Tuning a minibinder against a BrnT family toxin

The site on this BrnT family toxin posed a problem of mixed chemistry. Nonpolar side chains on its strands and helices lay among arginines, lysine and glutamate, so a binder had to cover greasy surface without stranding charged groups away from water. The structures here were all computed, and every effect on binding is a prediction drawn from them, with nothing measured.

Target sequence: MKVETTLYGIRFEWDSEKAATNLRKHGVSFEIAREAFFDPFVRVVEASGENEARDALIGMTREGRLLFVVHIEHTDEIFRLISARPATVAERRLYEDG

Starting minibinder, 67 residues: MSKYEKWVSAMDDLVDLYLEGKEEEFKEKVLEVLEELYPEDAKNYTPSELIEDGISEVEFIIDMRNQ

Structure prediction before any mutation:
Amino acid sequence: MKVETTLYGIRFEWDSEKAATNLRKHGVSFEIAREAFFDPFVRVVEASGENEARDALIGMTREGRLLFVVHIEHTDEIFRLISARPATVAERRLYEDG
Amino acid sequence: MSKYEKWVSAMDDLVDLYLEGKEEEFKEKVLEVLEELYPEDAKNYTPSELIEDGISEVEFIIDMRNQ
């Protein structure tokens, strides 16, 4: 089932069953993961996706969680969320060194 | 080549070790690479925490391949 939401005028979408699985596996809701997109210090990195134009970002949520978020950007700043998890040591260092 | 690029390059080997079921070699490699590339950060974590980071990245990569 597709969820469509808006945060700060930017549109996000995701599959509700994938979001539930992501929350169980990684402890991160997609509602919270959207917040990372608005981190002024966000880092965009390449995602390892073979079949689609997937991007990833490393960004901080409002309560200070650093997340790694895989997404697909559609036109006009509509983002489809694919998965999200806490950033690792290497990812946190990349974010802080940038 | 940046530290992050070297870490990403090492991930290919780590994925292979994980998929081949070579658990102890995987754990040793994760610790070796993180201590080499990020020695200051590695000091602030237990070996188990560093291994969990490697597992997290590898499983994430494998999950993305299986879409």

Each mutant was compared with the parent, meaning the best design up to that point. The first, E57Q, changed the binder's Glu57 in helix 4, which hydrogen-bonded to and packed against the target's Thr88 while lying near the like-charged Glu91. Predicted binding was reduced, and the complex could not be modelled with confidence. Removing the repulsion did not pay off, perhaps because an amide accepts hydrogen bonds less strongly than a carboxylate.

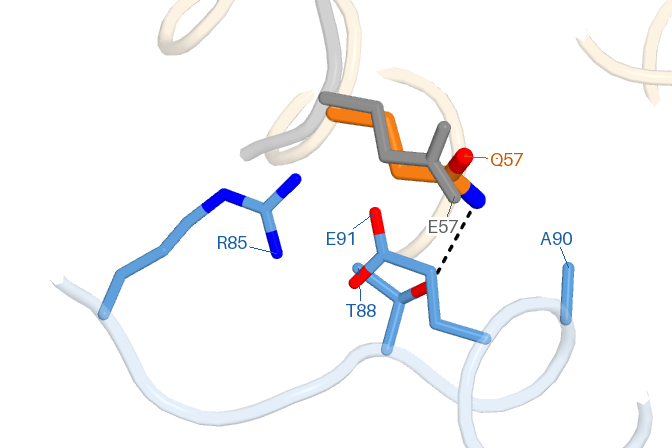
E57Q near target Arg85, Thr88, Ala90 and Glu91, with the old side chain gray, the new one orange and target residues blue. In every panel, a dashed line is a polar contact in that particular model; only those that persist from model to model count as bonds in the text.

Q67E altered the binder's flexible-looking end, where the loop residue Gln67 only grazed the target's Lys18, Arg54 and Ile82. Predicted binding was essentially unchanged, so the parent stayed. Glu67 formed a salt bridge with Lys18 and rested on Arg54, and binder Phe60 reached target Ala84, but Glu57 lost its hold on Thr88. The gains and losses may have cancelled.

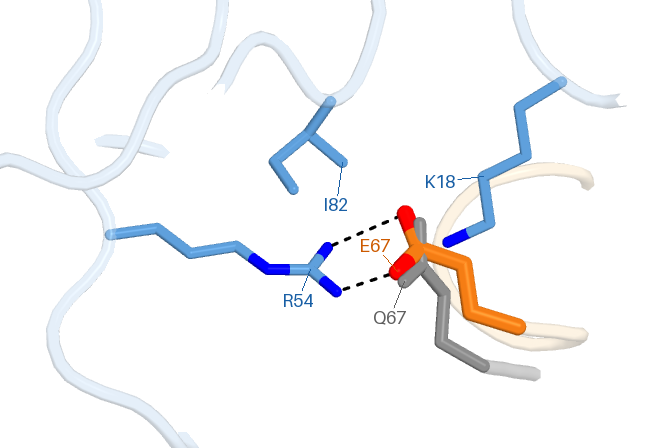
Q67E with target Lys18, Arg54 and Ile82.

E57M swapped the glutamate bonded to target Thr88 for a nonpolar chain of similar length. This reduced predicted binding and left the pose uncertain. Methionine could offer packing, but was probably a poor substitute as a partner for the threonine hydroxyl.

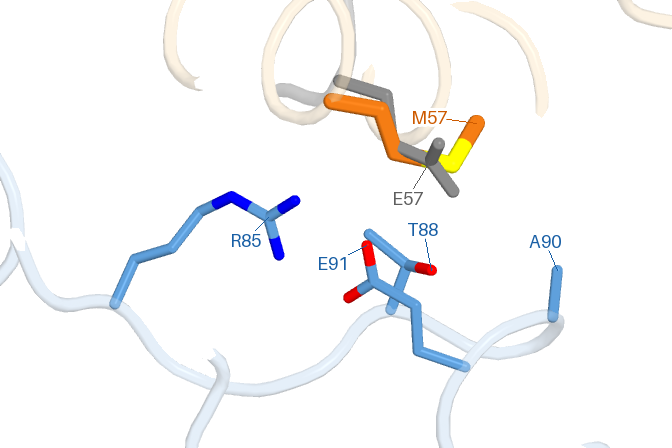
E57M with target Arg85, Thr88, Ala90 and Glu91.

D41E lengthened Asp41 in binder helix 3, which lay against the target's Val89 and made a salt bridge with Arg93. Predicted binding was reduced, with no reliable pose. Since the charge was retained, the extra methylene may have put the carboxylate in the wrong place.

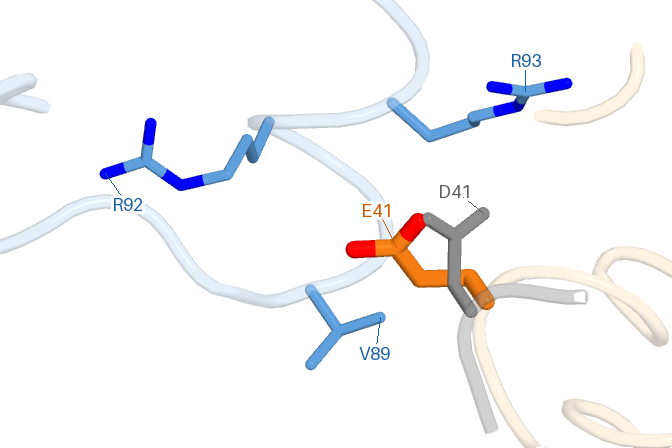
D41E with target Val89, Arg92 and Arg93.

E57D shortened the acid that contacted target Thr88. The mutant had reduced predicted binding and no dependable placement on the target. Aspartate may have fallen short of the threonine, and it is also less comfortable in a helix.

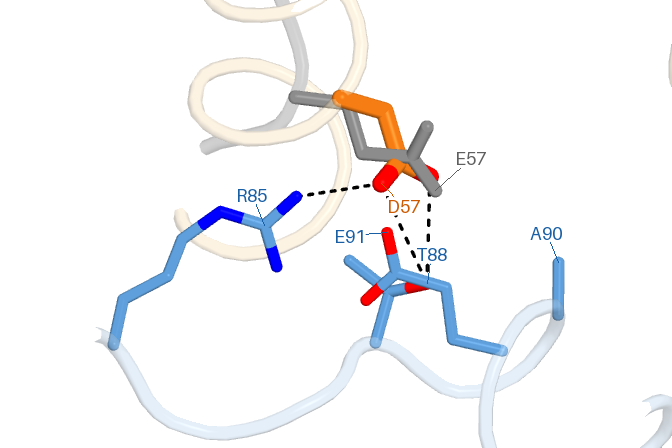
E57D with target Arg85, Thr88, Ala90 and Glu91.

W7I replaced the tryptophan in binder helix 1 that covered the target's Ala90. Predicted binding was reduced, and the model settled on no convincing pose. An alanine projects very little, so covering it probably took a broad ring that isoleucine could not imitate.

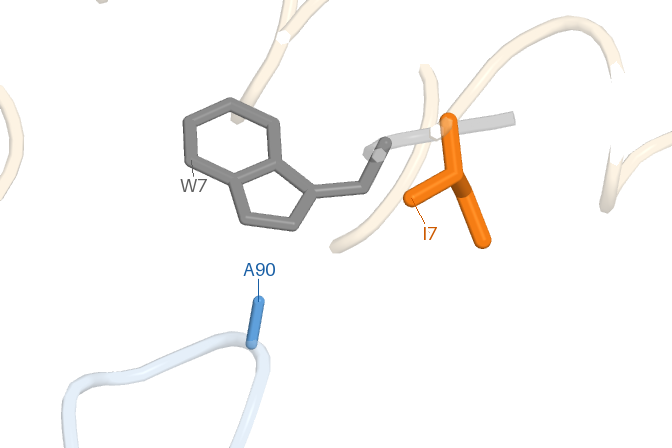
W7I laid onto the parent's pose, with target Ala90.

S56D put an acid in binder helix 4, where Ser56 had only brushed the target's Arg85. Predicted binding was greatly improved, and this mutant became the parent. Asp56 packed against Arg85, while binder Tyr38 picked up target Val89 and Asp41 added packing on Arg93. No salt bridge appeared at Asp56, but a negative charge beside the arginine plausibly helped seat the whole interface.

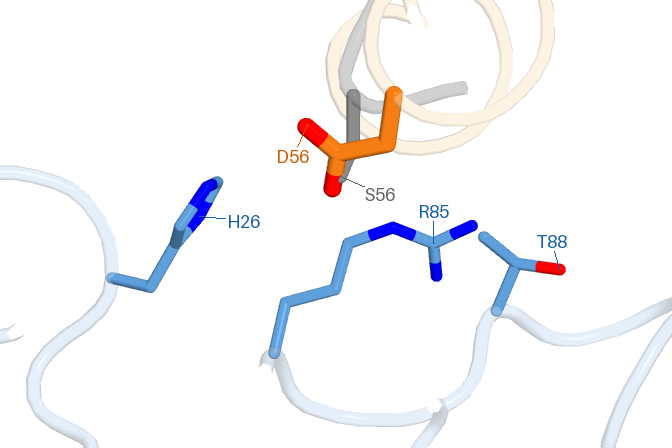
S56D with target His26, Arg85 and Thr88.

Q67E was then made in the S56D parent, where Gln67 hydrogen-bonded to and lay against target Arg54. Here predicted binding was reduced. Glu67 made salt bridges with both Lys18 and Arg54, but binder Met64 came away from target Ala47. Exposed ion pairs compete with water and may have been worth less than that nonpolar contact.

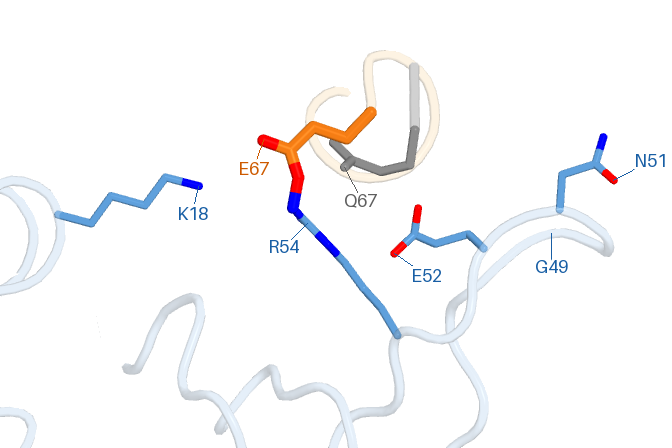
Q67E with target Lys18, Gly49, Asn51, Glu52 and Arg54.

D53E extended Asp53 in binder helix 4, which packed on the target's Thr88 and hydrogen-bonded to the backbone of Val89. A large reduction in predicted binding followed, with no trustworthy pose. The longer side chain may have carried its charge into an unfavorable spot, possibly toward target Glu91.

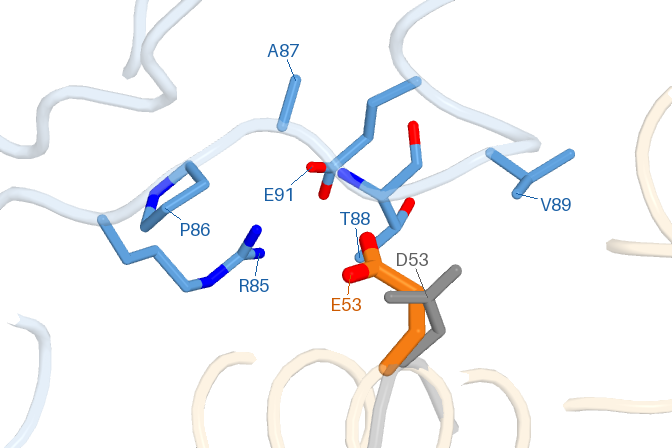
D53E laid onto the parent's pose, with target Arg85, Pro86, Ala87, Thr88, Val89 and Glu91.

Y38F removed the hydroxyl from the binder's loop residue Tyr38, which rested on target Val89, Ala90 and Arg93. Predicted binding was sharply reduced, and the pose became uncertain. The tyrosine had shown no hydrogen bond to the target, so the contacts did not explain this, though its extra reach or polarity may have mattered.

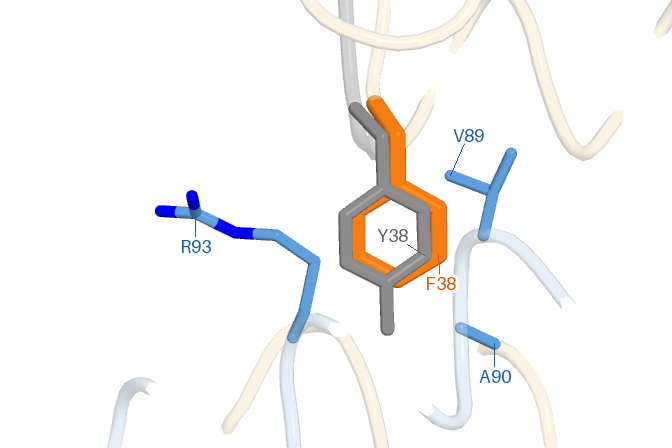
Y38F with target Val89, Ala90 and Arg93.

D41Q put a neutral amide in place of the aspartate that touched target Val89 and paired with Arg93. It greatly reduced predicted binding, and no credible complex emerged. Taken with D41E, this suggested that the position needed a short side chain, probably with its charge intact.

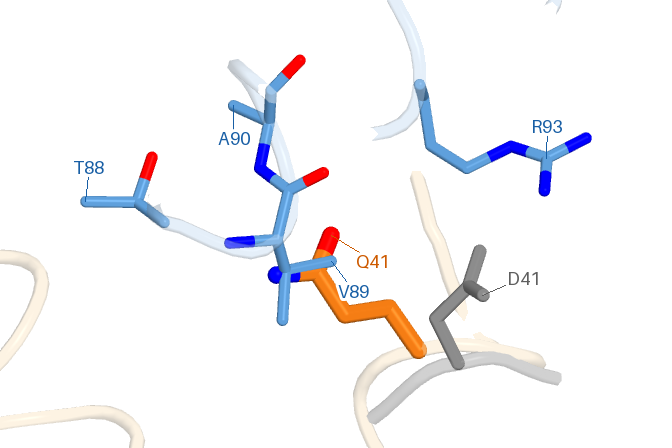
D41Q laid onto the parent's pose, with target Thr88, Val89, Ala90 and Arg93.

M64D changed the methionine in binder helix 4 that lay across the target's Ala47 and Arg54. Predicted binding was strongly reduced, without a well-defined pose. Despite the nearby arginine, a short acid probably could not replace the methionine's nonpolar packing.

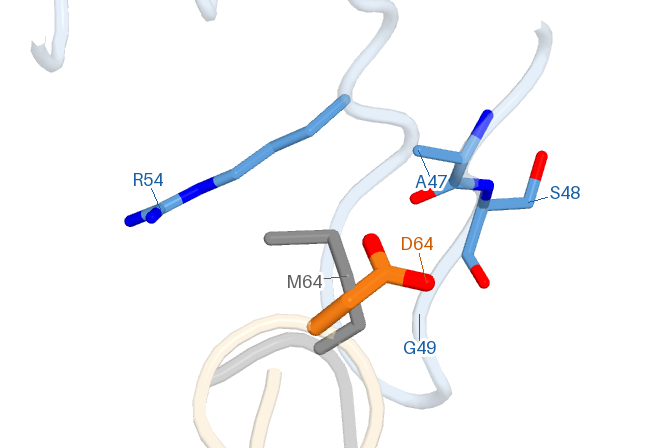
M64D laid onto the parent's pose, with target Ala47, Ser48, Gly49 and Arg54.

E57L placed leucine where Glu57 bonded to target Thr88 and, in this parent, also packed against Glu91. The result was much reduced predicted binding and an unresolved pose. Like the other substitutions here, it pointed to a need for a carboxylate at glutamate's reach.

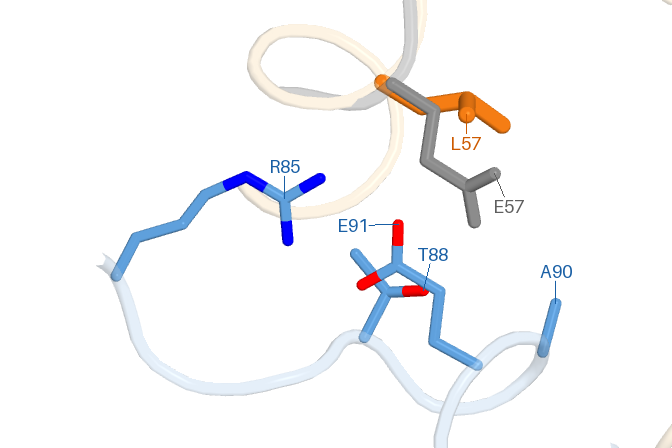
E57L laid onto the parent's pose, with target Arg85, Thr88, Ala90 and Glu91.

Y38W enlarged the ring that sat on target Val89, Ala90 and Arg93. Predicted binding was improved, making Y38W/S56D the parent. Trp38 kept Ala90 and Arg93 but not Val89, and binder Phe60 gained target Ala56. The indole may have covered the arginine better, and like tyrosine but unlike phenylalanine, it carried a polar group.

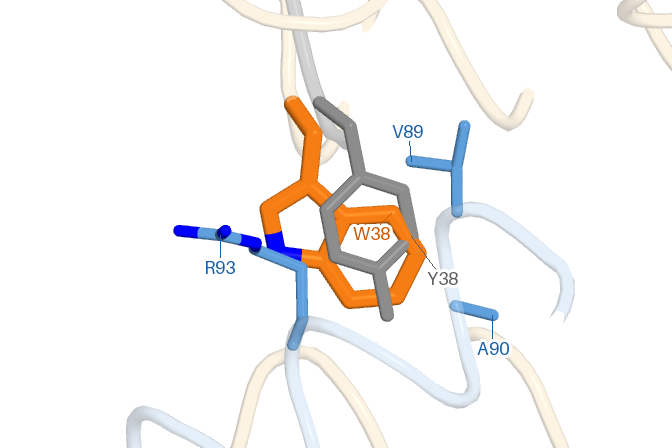
Y38W with target Val89, Ala90 and Arg93.

Q67E was tried in this parent, whose Gln67 had no consistent contact with the target. Predicted binding was greatly reduced. Glu67 paired with Arg54, and Met64 again lost Ala47. The bridge may have pulled the end of helix 4 out of place, although the size of the drop was hard to explain.

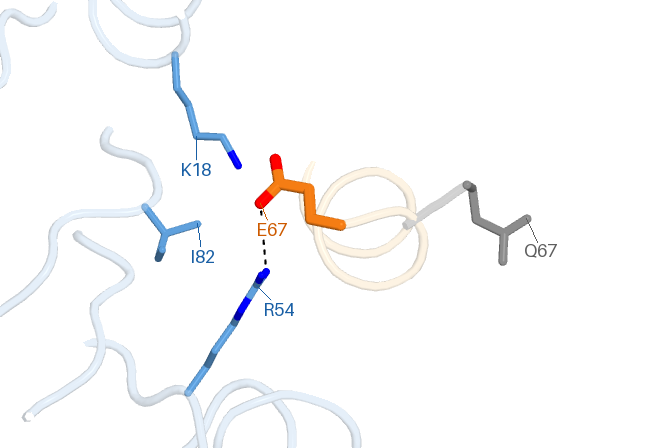
Q67E with target Lys18, Arg54 and Ile82, the old binder laid onto the new pose.

D56P replaced the aspartate lying against target Arg85. Predicted binding was severely reduced, and the binder could not be placed reliably. Proline removed the charge and, lacking a backbone NH, probably also distorted helix 4.

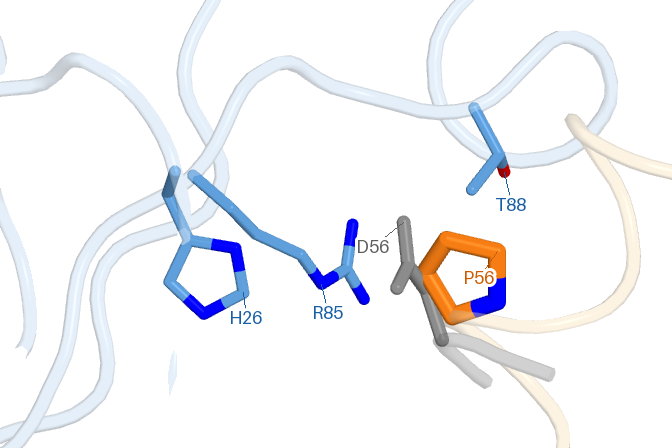
D56P with target His26, Arg85 and Thr88.

D53Q gave a longer, neutral side chain to the position that contacted target Thr88 and the Val89 backbone. This improved predicted binding, and Y38W/D53Q/S56D became the parent. Gln53 preserved both interactions, and Trp38 now reached Val89 as well. Glutamine is about as long as glutamate, so D53E had probably suffered from its charge at that reach, whereas an amide could bond to the backbone at a lower desolvation cost.

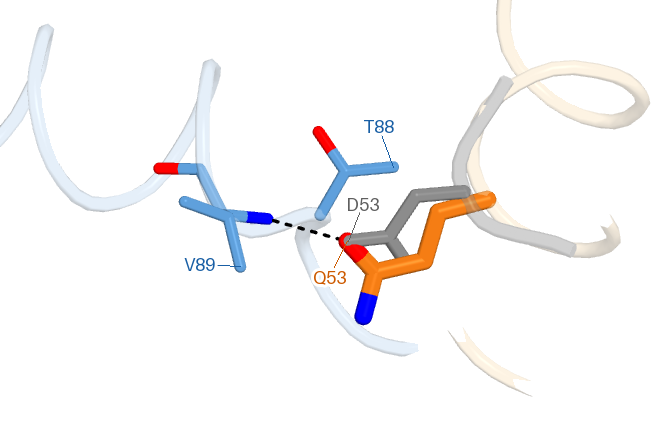
D53Q with target Thr88 and Val89.

Q67E went into the triple mutant, where Gln67 just skimmed target Arg54. Predicted binding was about the same, and the mutation was not kept. Glu67 packed and paired with Arg54 and made a backbone hydrogen bond with Asn51. These peripheral contacts apparently added little, and Q67E had reduced predicted binding only when Met64 also lost Ala47.

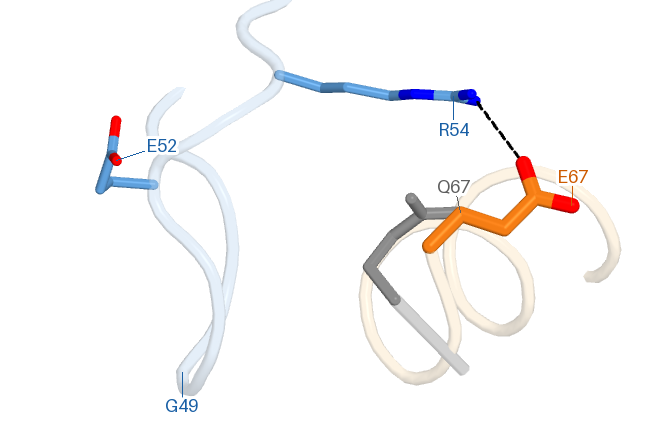
Q67E with target Gly49, Glu52 and Arg54.

W38Y restored tyrosine where Trp38 covered target Val89, Ala90 and Arg93. Predicted binding was heavily reduced, so tryptophan stayed. Tyr38 touched the same residues, which suggested that the difference lay in how fully the ring covered them.

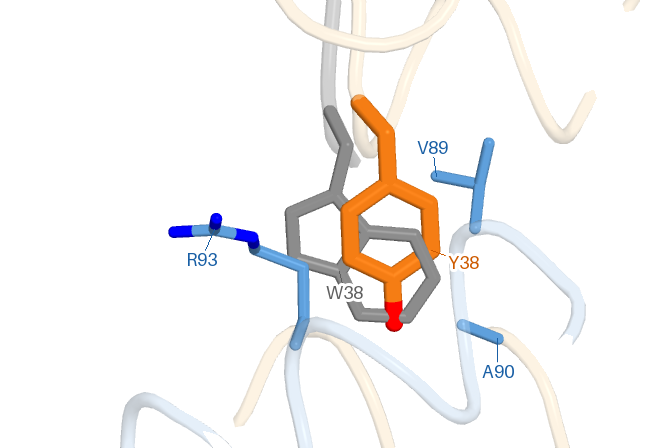
W38Y with target Val89, Ala90 and Arg93.

The best design overall was Y38W/D53Q/S56D, with a confidently modelled interface and predicted binding far better than at the start.

Final sequence: MSKYEKWVSAMDDLVDLYLEGKEEEFKEKVLEVLEELWPEDAKNYTPSELIEQGIDEVEFIIDMRNQ

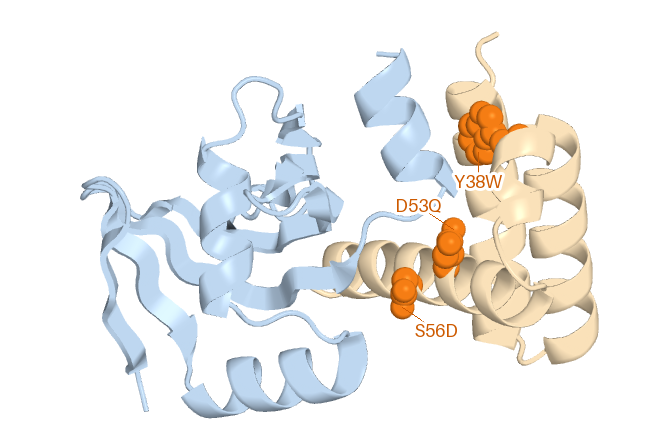
The final complex, with the target pale blue, the binder pale orange and the side chains that differ from the start as orange spheres.

The predictions favored large aromatics over the target's Val89 to Leu94 helix, with binder Trp7 on Ala90 and Trp38 across Val89, Ala90 and Arg93, supported by the untested Tyr4 and Tyr45. They also favored closely fitted polar residues: a short Asp41 for Arg93, a neutral Gln53 for the Val89 backbone, Asp56 beside Arg85, and a full-length Glu57 for Thr88. Further along helix 4, Met64 provided nonpolar cover for Ala47 and Arg54. Its neighbors were never mutated, but in the final model Phe60 sat on target Ala47, Ala56, Phe68 and Val70, and Glu59 paired with Lys25.

The predictions argued against smaller side chains at binder positions 7 and 38, changing the length or charge of the acids at 41 and 57, glutamate at 53, proline at 56 and aspartate at 64. Extra salt bridges from position 67 never improved predicted binding, and were best avoided when they came at the expense of Met64's packing.